# Substitutions in an antibody Fv against arsenate reductase

The target is arsenate reductase from a Gammaproteobacteria bacterium.

Target sequence: MKEIIIYHNPRCSKSRQTLELLTKKGYSPKIINYLDSVLSYRDIENLIIILKIKPRELLRKSELEYKENNLDNNKLTDKEIINYMVKIPKLIERPIVVYGDKAIIGRPPENIYKLL

Starting Fv, with heavy (HC) and light (LC) chains each numbered sequentially: VH: QVQLVQSGAEVKKPGASVKVSCKASGYTFTTKYIHWVRQAPGQGLEWMGWILPRYDTTNYAQKFQGRVTMTRDTSISTAYMELSRLRSDDTAVYYCARSELWFRFLGTSNFKYWGQGTLVTVSS VL: DIQMTQSPSSLSASVGDRVTITCRASQSIYNALNWYQQKPGKAPKLLIYAASSLQSGVPSRFSGSGSGTDFTLTISSLQPEDFATYYCQQDFGEALTFGQGTKVEIK

Folding the sequences together gives this model.
């Protein structure tokens, strides 16, 4: 069985629910607390690629840091947006579940069934 | 068996362009990065950029932005690196190398497979 | 870009010696560091990834350690086939960068 990674925030209900569903289905995902573990530019870029989204779509617009850094500015490049997420991990939408070359955002948590 | 086979050595004059090919076999070409790395004589390794063939997505090192173009032809599983406005200090062996869409926390390795290298000599 | 500085630039050692090579990053790269061996006329060969993980098929006399900015490659008992140049390389940043290399010569 291929290893599953969850990019997890234990203080986030959707992240906890997603992990619970994976566990109930018999998976033992590798848990990355991305707020404590520093994600590299490469890590974030790979996630965006396999999620098949634009970098901006991974940003959490509700965070104070989103407003403070004026991230709604449409002149920011994809590279600049990724660099903001490297510097400020709170900006990264969660949870992200990776299985092989596929990934989903667990919003809603039941999106994990698209991987399985 | 995974192989990356590059085109042969080239001699160019300053101001010209060179296009080096990298033919992949033994894996699904579109799903892995191809990086280009060069090595000037007696010098270290220098990363130039990558292409992800499925999406024709590229990322170039800042030093080469504006002079390098990375392309691919998925029908023949071949990546290309073109360097324009050549100078004598572009003389180097040019390598292609495959990398995974890797996640460093899984313990997967990267850059296991390299092409044999292509010597490009730029002389007047 | 993140600069990688290797030390020493070259060294000579006898078969059986313990050899260490160091690599310093200009900023923290956490564990995002690889080590390569390159012999003349050949492409680089991956030895260590993620700072300390041994690539399959690489002899156990090779090991890597460190995190943050300071990293070490160790060859516990040097063998004649270990004559080569060694490179560190970071894959944390947008650009991948290599150290300048360390040439290891067998006495």
């Amino acid at each position: 069985m291929k290893e599953i990674i969850i990019y997890h925030n234990p203080r986030c209900s959707k992240s906890r629910q997603t992990l619970e569903l994976l566990t109930k289905k018999g998976y033992s995902p590798k848990i990355i607390n991305y707020l404590d573990s520093v994600l590299s530019y490469r890590d974030i870029e790979n996630l965006i690629i396999i999620l098949k989204i634009k970098p901006r779509e991974l940003l959490r617009k509700s965070e104070l840091e989103y407003k403070e850094n004026n991230l709604d500015n449409n002149k920011l490049t994809d590279k600049e947006i990724i660099n903001y997420m490297v510097k400020i991990p709170k900006l990264i939408e969660r949870p992200i579940v990776v299985y092989g070359d596929k990934a989903i955002i667990g919003r809603p948590p039941e999106n994990i069934y698209k991987l399985l | 068996q995974v192989q990356l086979v590059q085109s042969g050595a080239e001699v160019k004059k300053p101001g010209a362009s060179v296009k080096v090919s990298c033919k992949a076999s033994g894996y699904t070409f579109t799903t892995k990065y191809i990086h280009w790395v060069r090595q000037a004589p007696g010098q270290g390794l220098e990363w130039m950029g990558w292409i992800l063939p499925r999406y024709d997505t590229t990322n170039y090192a800042q030093k080469f932005q504006g002079r390098v173009t990375m392309t691919r032809d998925t029908s023949i599983s071949t990546a290309y690196m073109e360097l324009s406005r050549l100078r004598s200090d572009d003389t180097a062996v040019y390598y292609c190398a495959r990398s995974e869409l890797w996640f460093r926390f899984l313990g997967t390795s990267n850059f296991k497979y390299w092409g044999q290298g292509t010597l490009v000599t730029v002389s007047s | 870009d993140i600069q990688m500085t290797q030390s020493p630039s070259s060294l000579s050692a006898s078969v059986g010696d313990r050899v260490t090579i160091t690599c310093r990053a200009s900023q923290s790269i956490y564990n995002a560091l690889n080590w390569y061996q390159q012999k003349p006329g050949k492409a680089p060969k991956l030895l260590i990834y993620a700072a300390s993980s041994l690539q399959s098929g690489v002899p156990s006399r090779f090991s890597g350690s460190g995190s943050g900015t300071d990293f070490t490659l160790t060859i516990s008992s040097l063998q004649p086939e270990d004559f080569a140049t060694y490179y560190c390389q970071q894959d944390f940043g947008e650009a991948l960068t290599f150290g300048q290399g360390t040439k290891v010569e067998i006495k």

Every verdict on binding here is computed from predicted structures, and neither structures nor outcomes are measured.

## Round 1: LC E94L

Q: What happens when leucine replaces LC Glu94 in CDR-L3?

A: The variant is predicted to bind far more tightly. The glutamate lies against target Tyr41 and Lys79, forming a salt bridge with the lysine, whereas the leucine rests on target Arg42.

The whole pose shifts. HC Trp50 moves from target Glu45 to Arg42, HC Tyr33 gains a hydrogen bond to that arginine, and HC Thr31 takes over from Tyr33 against target Ile49. HC Asn59 loses its hydrogen bond to target Lys79. The gain may owe more to this reseating than to leucine itself. This design becomes the template.

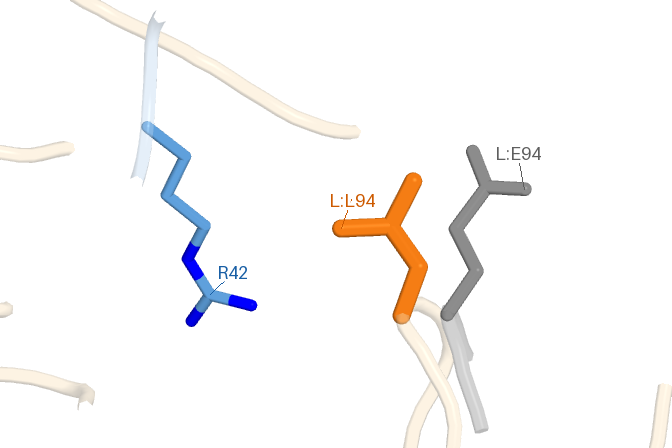
LC E94L by target Arg42, with the old binder laid onto the new pose; the old side chain is gray, the new one orange and target residues blue. These views use one predicted model apiece and draw its polar contacts as dashes; the text follows the consensus of the predictions, so the two can differ.

## Round 2: HC F105Y

Q: How does an added hydroxyl fare at HC Phe105 in CDR-H3?

A: It is predicted to be deleterious. Phenylalanine sits against target Lys30 and Ile32, both in strands, but tyrosine keeps only Ile32. Next door, HC Arg104 loses a hydrogen bond to target Ser37. The hydroxyl may nudge the loop out of place. The template stays.

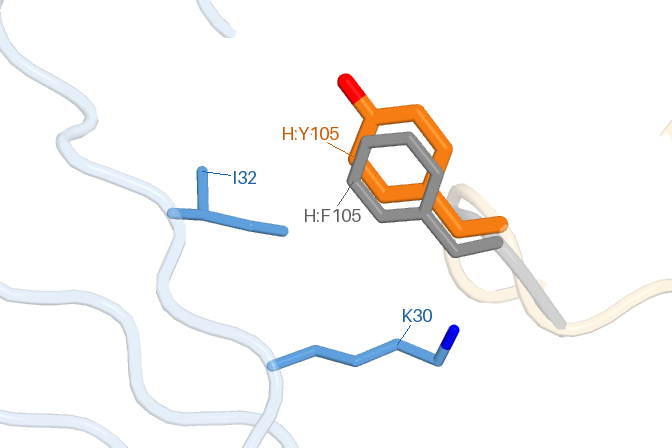
HC F105Y with target Lys30 and Ile32.

## Round 3: HC F105I

Q: What about isoleucine at the same position?

A: Much weaker binding is predicted. The complex cannot be modelled reliably, so the new contacts are unknown. A branched side chain plausibly covers target Lys30 and Ile32 less well than a flat ring.

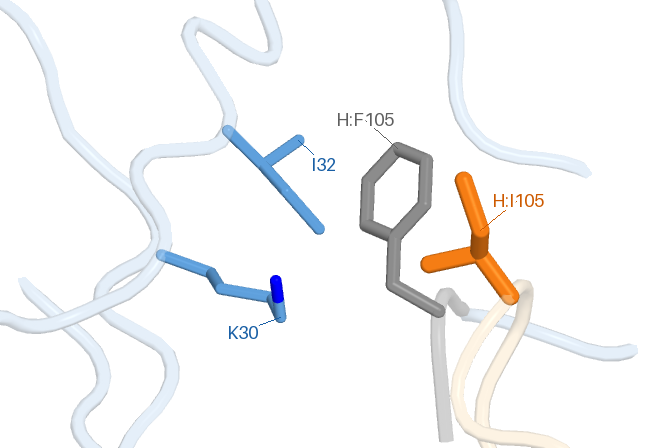
HC F105I laid onto the template's pose, with target Lys30 and Ile32.

## Round 4: HC L101F

Q: What does phenylalanine do in place of HC Leu101 in CDR-H3?

A: It is predicted to be very damaging. Leucine nestles against Asn46, Ile49 and Ile50 on a target helix, and the variant has no dependable placement. Both side chains are hydrophobic, so the ring may simply be too bulky.

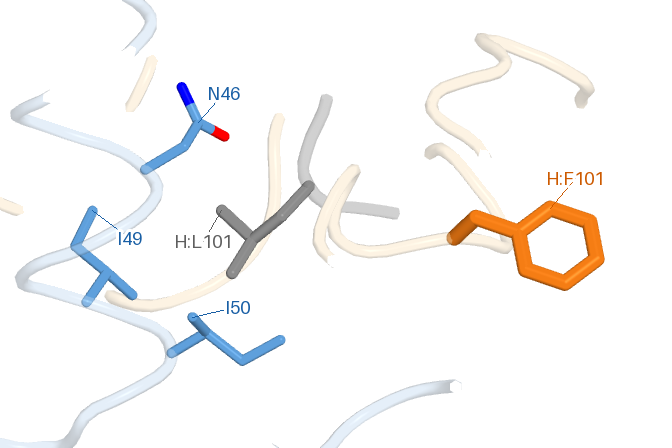
HC L101F laid onto the template's pose, with target Asn46, Ile49 and Ile50.

## Round 5: HC Y55F

Q: What follows from removing the hydroxyl of HC Tyr55 in CDR-H2?

A: The substitution is predicted to be neutral. Both rings touch target Glu45, Pro55, Asp78 and Ile82. A backbone hydrogen bond to target Lys79 disappears, while new packing on target Ile48 and Ile49 perhaps compensates. The template keeps its tyrosine.

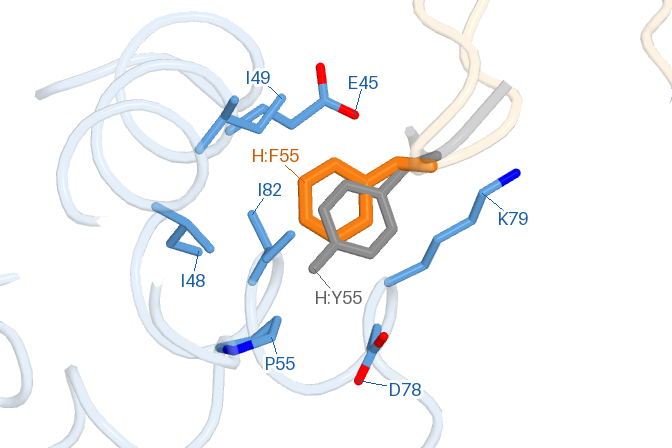
HC Y55F among target Glu45, Ile48, Ile49, Pro55, Asp78, Lys79 and Ile82.

## Round 6: HC Y55F and HC F105Y

Q: How do these two aromatic swaps behave together?

A: The pair is predicted to bind far more weakly, a larger loss than either gives alone. HC Phe55 now reaches only target Ile48, Ile49 and Pro55. HC Tyr105 holds target Lys30 but not Ile32, and HC Arg104 again loses its bond to target Ser37. Disturbing both loops may leave neither able to steady the other.

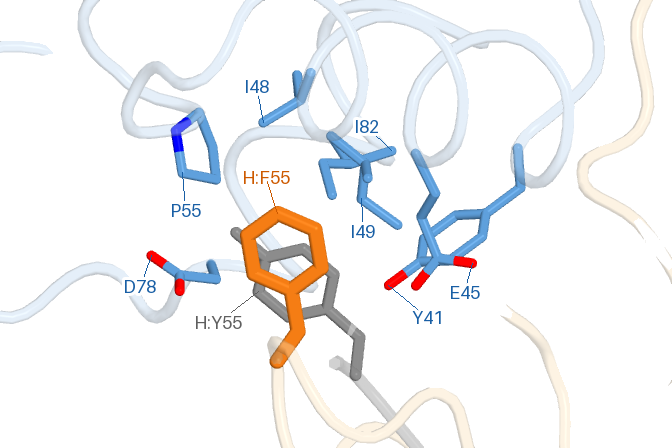
HC Y55F in the double variant, with target Glu45, Ile48, Ile49, Pro55, Asp78 and Ile82.

## Round 7: LC F92Y and LC L94D

Q: What comes of tyrosine at LC 92 and aspartate at LC 94, both in CDR-L3?

A: Together they are predicted to be beneficial. In this pose, neither ring at LC 92 touches the target consistently, and the aspartate only grazes target Arg42, where leucine packed. Elsewhere, HC Tyr55 gains packing on target Lys79 and HC Arg104 loses its bond to target Ser37.

An acid near arginine could be electrostatically favorable, but the contacts do not explain the gain, and neither substitution can be credited alone. Both enter the template.

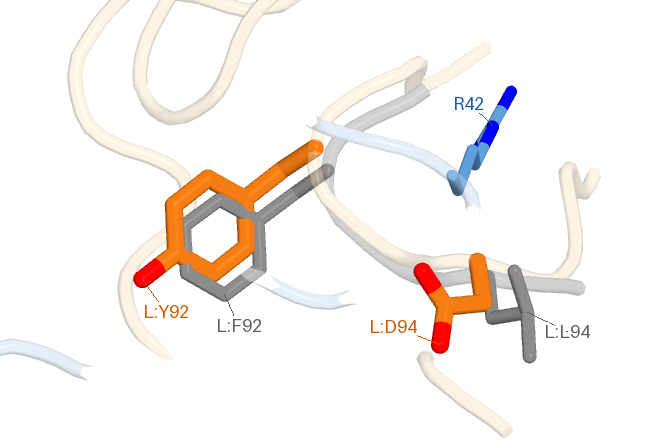
LC L94D and LC F92Y, shown with target Arg42.

## Round 8: HC F105N

Q: How does asparagine do in place of HC Phe105?

A: The prediction is strongly deleterious. Asparagine merely brushes target Lys30 and loses Ile32. A small polar group probably cannot replace a ring lying against isoleucine and the hydrocarbon stem of lysine.

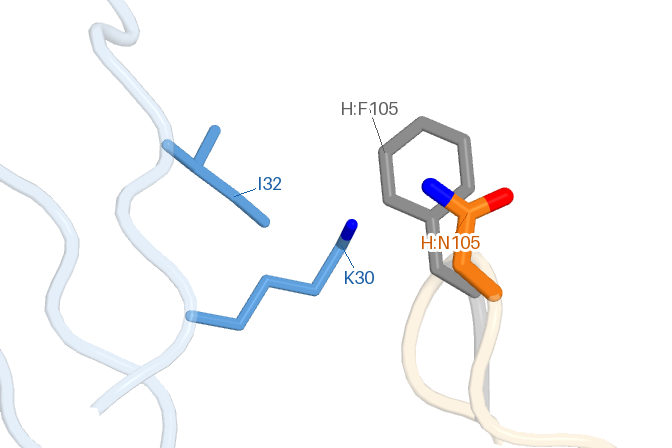
HC F105N with target Lys30 and Ile32.

## Round 9: HC L52N

Q: What if HC Leu52 in CDR-H2 becomes asparagine?

A: The Fv is predicted to bind much more weakly. Leucine leans on Glu45 and Ile49 of the target helix, and the variant's position is too uncertain to read contacts from. Asparagine is similar in size, which suggests that hydrophobic character matters here.

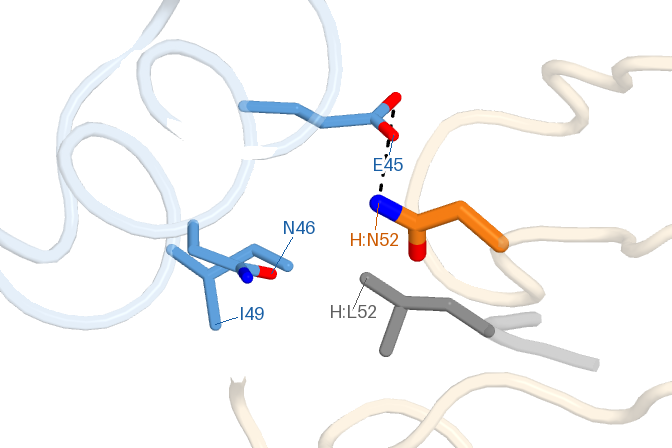
HC L52N with target Glu45, Asn46 and Ile49.

## Round 10: HC R54W and HC F103V

Q: What is the effect of tryptophan at HC 54 in CDR-H2 with valine at HC 103 in CDR-H3?

A: This combination is predicted to be highly damaging. Tryptophan retains the arginine's contact with target Ile49 but not its hydrogen bond to the backbone of target Ile53. HC Phe103 fits among target Asn46, Leu47, Ile50 and Val98, whereas valine just skims target Ile5, Tyr7 and Ile50.

HC Tyr55 also slips off target Pro55, Lys79 and Ile82. New contacts, including a hydrogen bond from HC Ser109 to target Arg42, evidently fall short. Either substitution could be responsible.

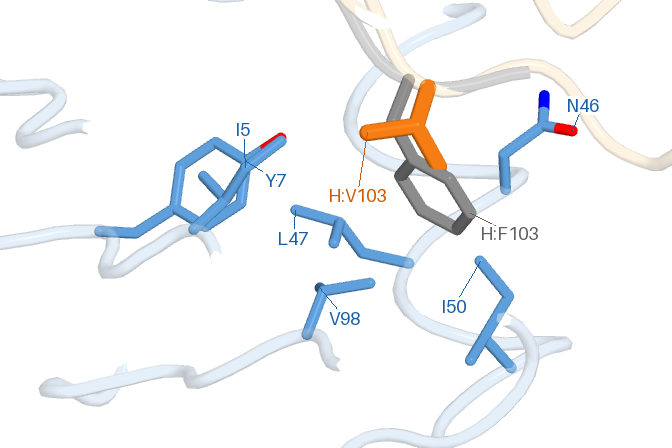
HC F103V with target Ile5, Tyr7, Asn46, Leu47, Ile50 and Val98.

## Round 11: HC L52E

Q: How does glutamate fare in place of HC Leu52?

A: A large drop in binding is predicted, with no trustworthy model of the complex. Like asparagine, glutamate would put a polar group against target Ile49, and its charge may also repel target Glu45.

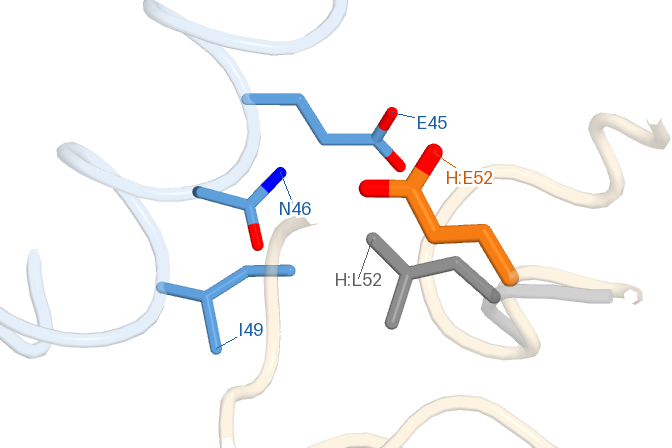
HC L52E laid onto the template's pose, with target Glu45, Asn46 and Ile49.

## Round 12: HC Y33N

Q: What does swapping HC Tyr33 in CDR-H1 for asparagine do?

A: It is predicted to be severely deleterious. Tyrosine both rests against and hydrogen-bonds to target Arg42 and Asn46, while the variant cannot be placed with confidence. Asparagine can form hydrogen bonds too, but likely lacks the reach and surface.

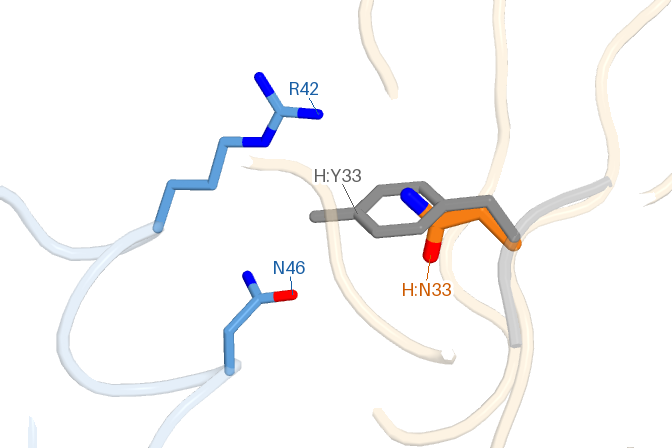
HC Y33N laid onto the template's pose, with target Arg42 and Asn46.

## Round 13: HC Y55R and HC R104I

Q: What happens with arginine at HC 55 and isoleucine at HC 104?

A: Binding is predicted to be far weaker, and no reliable pose emerges. In the template, HC Tyr55 spans a broad patch and hydrogen-bonds to target Asp78 and Lys79. HC Arg104 forms a salt bridge with target Asp43, which isoleucine cannot make. Both losses could matter, and this round cannot separate them.

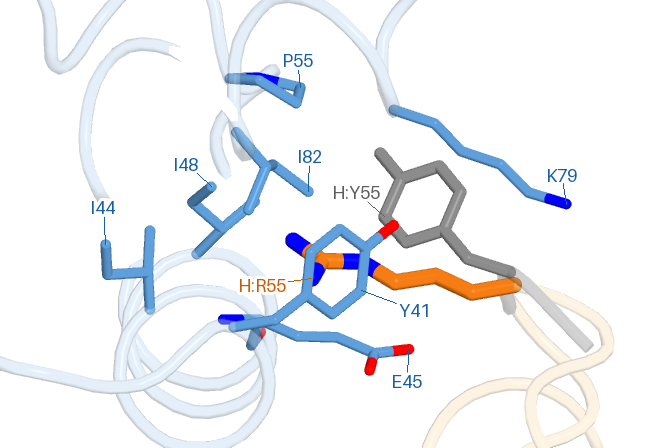
HC Y55R laid onto the template's pose, with target Tyr41, Glu45, Ile48, Pro55, Lys79 and Ile82.

## Round 14: HC F103I and HC F105Y

Q: How does CDR-H3 respond to isoleucine at HC 103 and tyrosine at HC 105?

A: The two are predicted to be very damaging. Tyrosine keeps target Lys30 and Ile32, but isoleucine leaves the phenylalanine's partners and only lightly touches target Ile5 and Tyr7. HC Tyr55 trades target Lys79 and Ile82 for Ile49. An underfilled pocket is a plausible cause, though F105Y alone was already unfavorable on an earlier template.

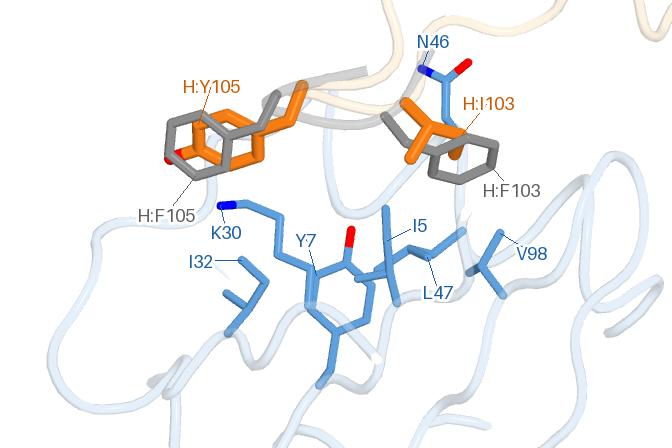
HC F103I and HC F105Y with target Ile5, Tyr7, Lys30, Ile32, Asn46, Leu47 and Val98.

## Round 15: HC R54E and LC D94Q

Q: What results from glutamate at HC 54 and glutamine at LC 94?

A: This variant is predicted to bind much more weakly, and its placement is unresolved. Glutamate cannot donate arginine's hydrogen bond to the backbone of target Ile53, and glutamine removes a negative charge near target Arg42. The share of each is unknown.

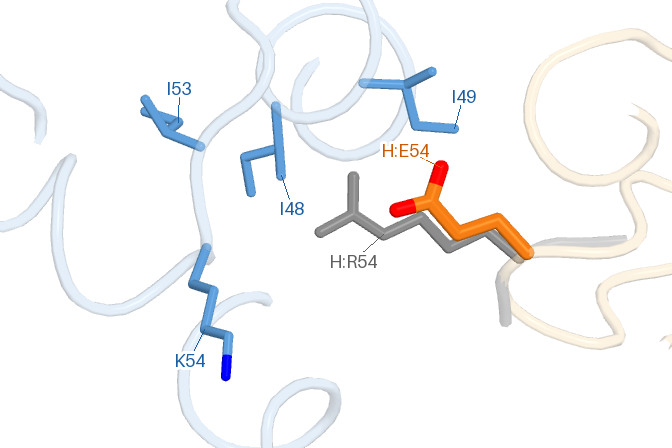
HC R54E laid onto the template's pose, with target Ile48, Ile49, Ile53 and Lys54.

## Round 16: HC F103E

Q: What about glutamate in place of HC Phe103?

A: The substitution is predicted to be strongly deleterious, leaving the binding geometry uncertain. Burying a charge among target Leu47, Ile50 and Val98 would be costly. Together with the valine and isoleucine variants, this suggests a site suited to a large nonpolar ring.

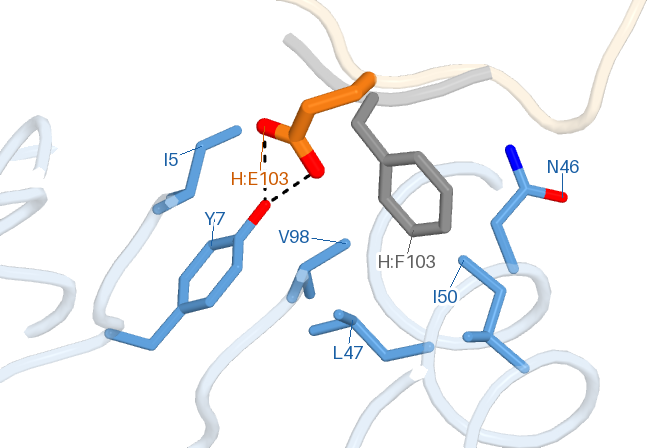
HC F103E with target Ile5, Tyr7, Asn46, Leu47, Ile50 and Val98.

## Round 17: HC Y55I

Q: How does isoleucine compare with HC Tyr55?

A: It is predicted to bind far more weakly. Isoleucine touches target Glu45 and Ile49 but gives up Pro55, Asp78, Lys79 and Ile82, along with the hydrogen bonds. HC Trp102 loses target Asp43, while HC Phe105 gains a backbone hydrogen bond to target Lys30. Since phenylalanine was tolerated on an earlier template, the ring probably matters more than the hydroxyl.

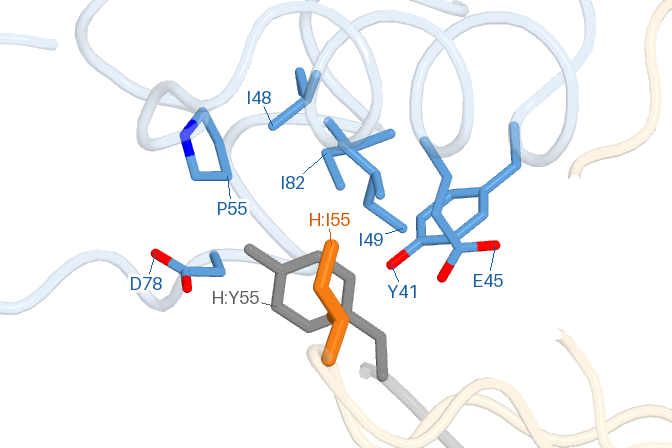
HC Y55I with target Glu45, Ile48, Ile49, Pro55, Asp78 and Ile82.

## The resulting design

The best design is the template from round 7. It differs from the start by LC F92Y and LC E94D and is predicted to bind far more tightly, with a confidently modelled interface.

Final sequence: VH: QVQLVQSGAEVKKPGASVKVSCKASGYTFTTKYIHWVRQAPGQGLEWMGWILPRYDTTNYAQKFQGRVTMTRDTSISTAYMELSRLRSDDTAVYYCARSELWFRFLGTSNFKYWGQGTLVTVSS VL: DIQMTQSPSSLSASVGDRVTITCRASQSIYNALNWYQQKPGKAPKLLIYAASSLQSGVPSRFSGSGSGTDFTLTISSLQPEDFATYYCQQDYGDALTFGQGTKVEIK

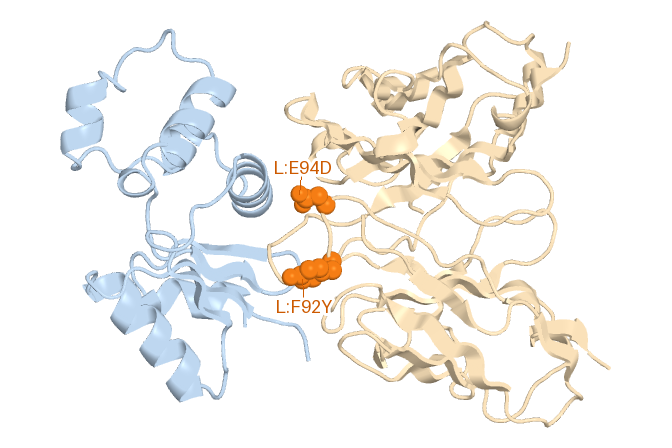
The whole final complex, with the target pale blue, the binder pale orange and side chains that differ from the start as orange spheres.

## What this target wants from a binder

The predictions favor a heavy chain gripping the target helix around Arg42, Asn46, Ile49 and Ile50. They favor leucines at HC 52 and 101 against that helix, tyrosine at HC 33 for packing and hydrogen bonds, and HC Trp50 and Trp102 against target Arg42.

Aromatic rings are preferred on either side: phenylalanine at HC 103 by target Leu47 and Val98, phenylalanine at HC 105 over target Lys30 and Ile32, and tyrosine (or possibly phenylalanine) at HC 55 by target Pro55 and Ile82. HC Arg54 and Arg104 supply a hydrogen bond and a salt bridge and seem worth keeping, though neither was changed alone.

The predicted gains come from CDR-L3, where Tyr92 with Asp94 does best despite little direct contact. The predictions argue against polar residues at HC 52, a charge at HC 103, a bulky ring at HC 101, a hydroxyl at HC 105, and smaller side chains in place of the rings at HC 33, 55, 103 and 105.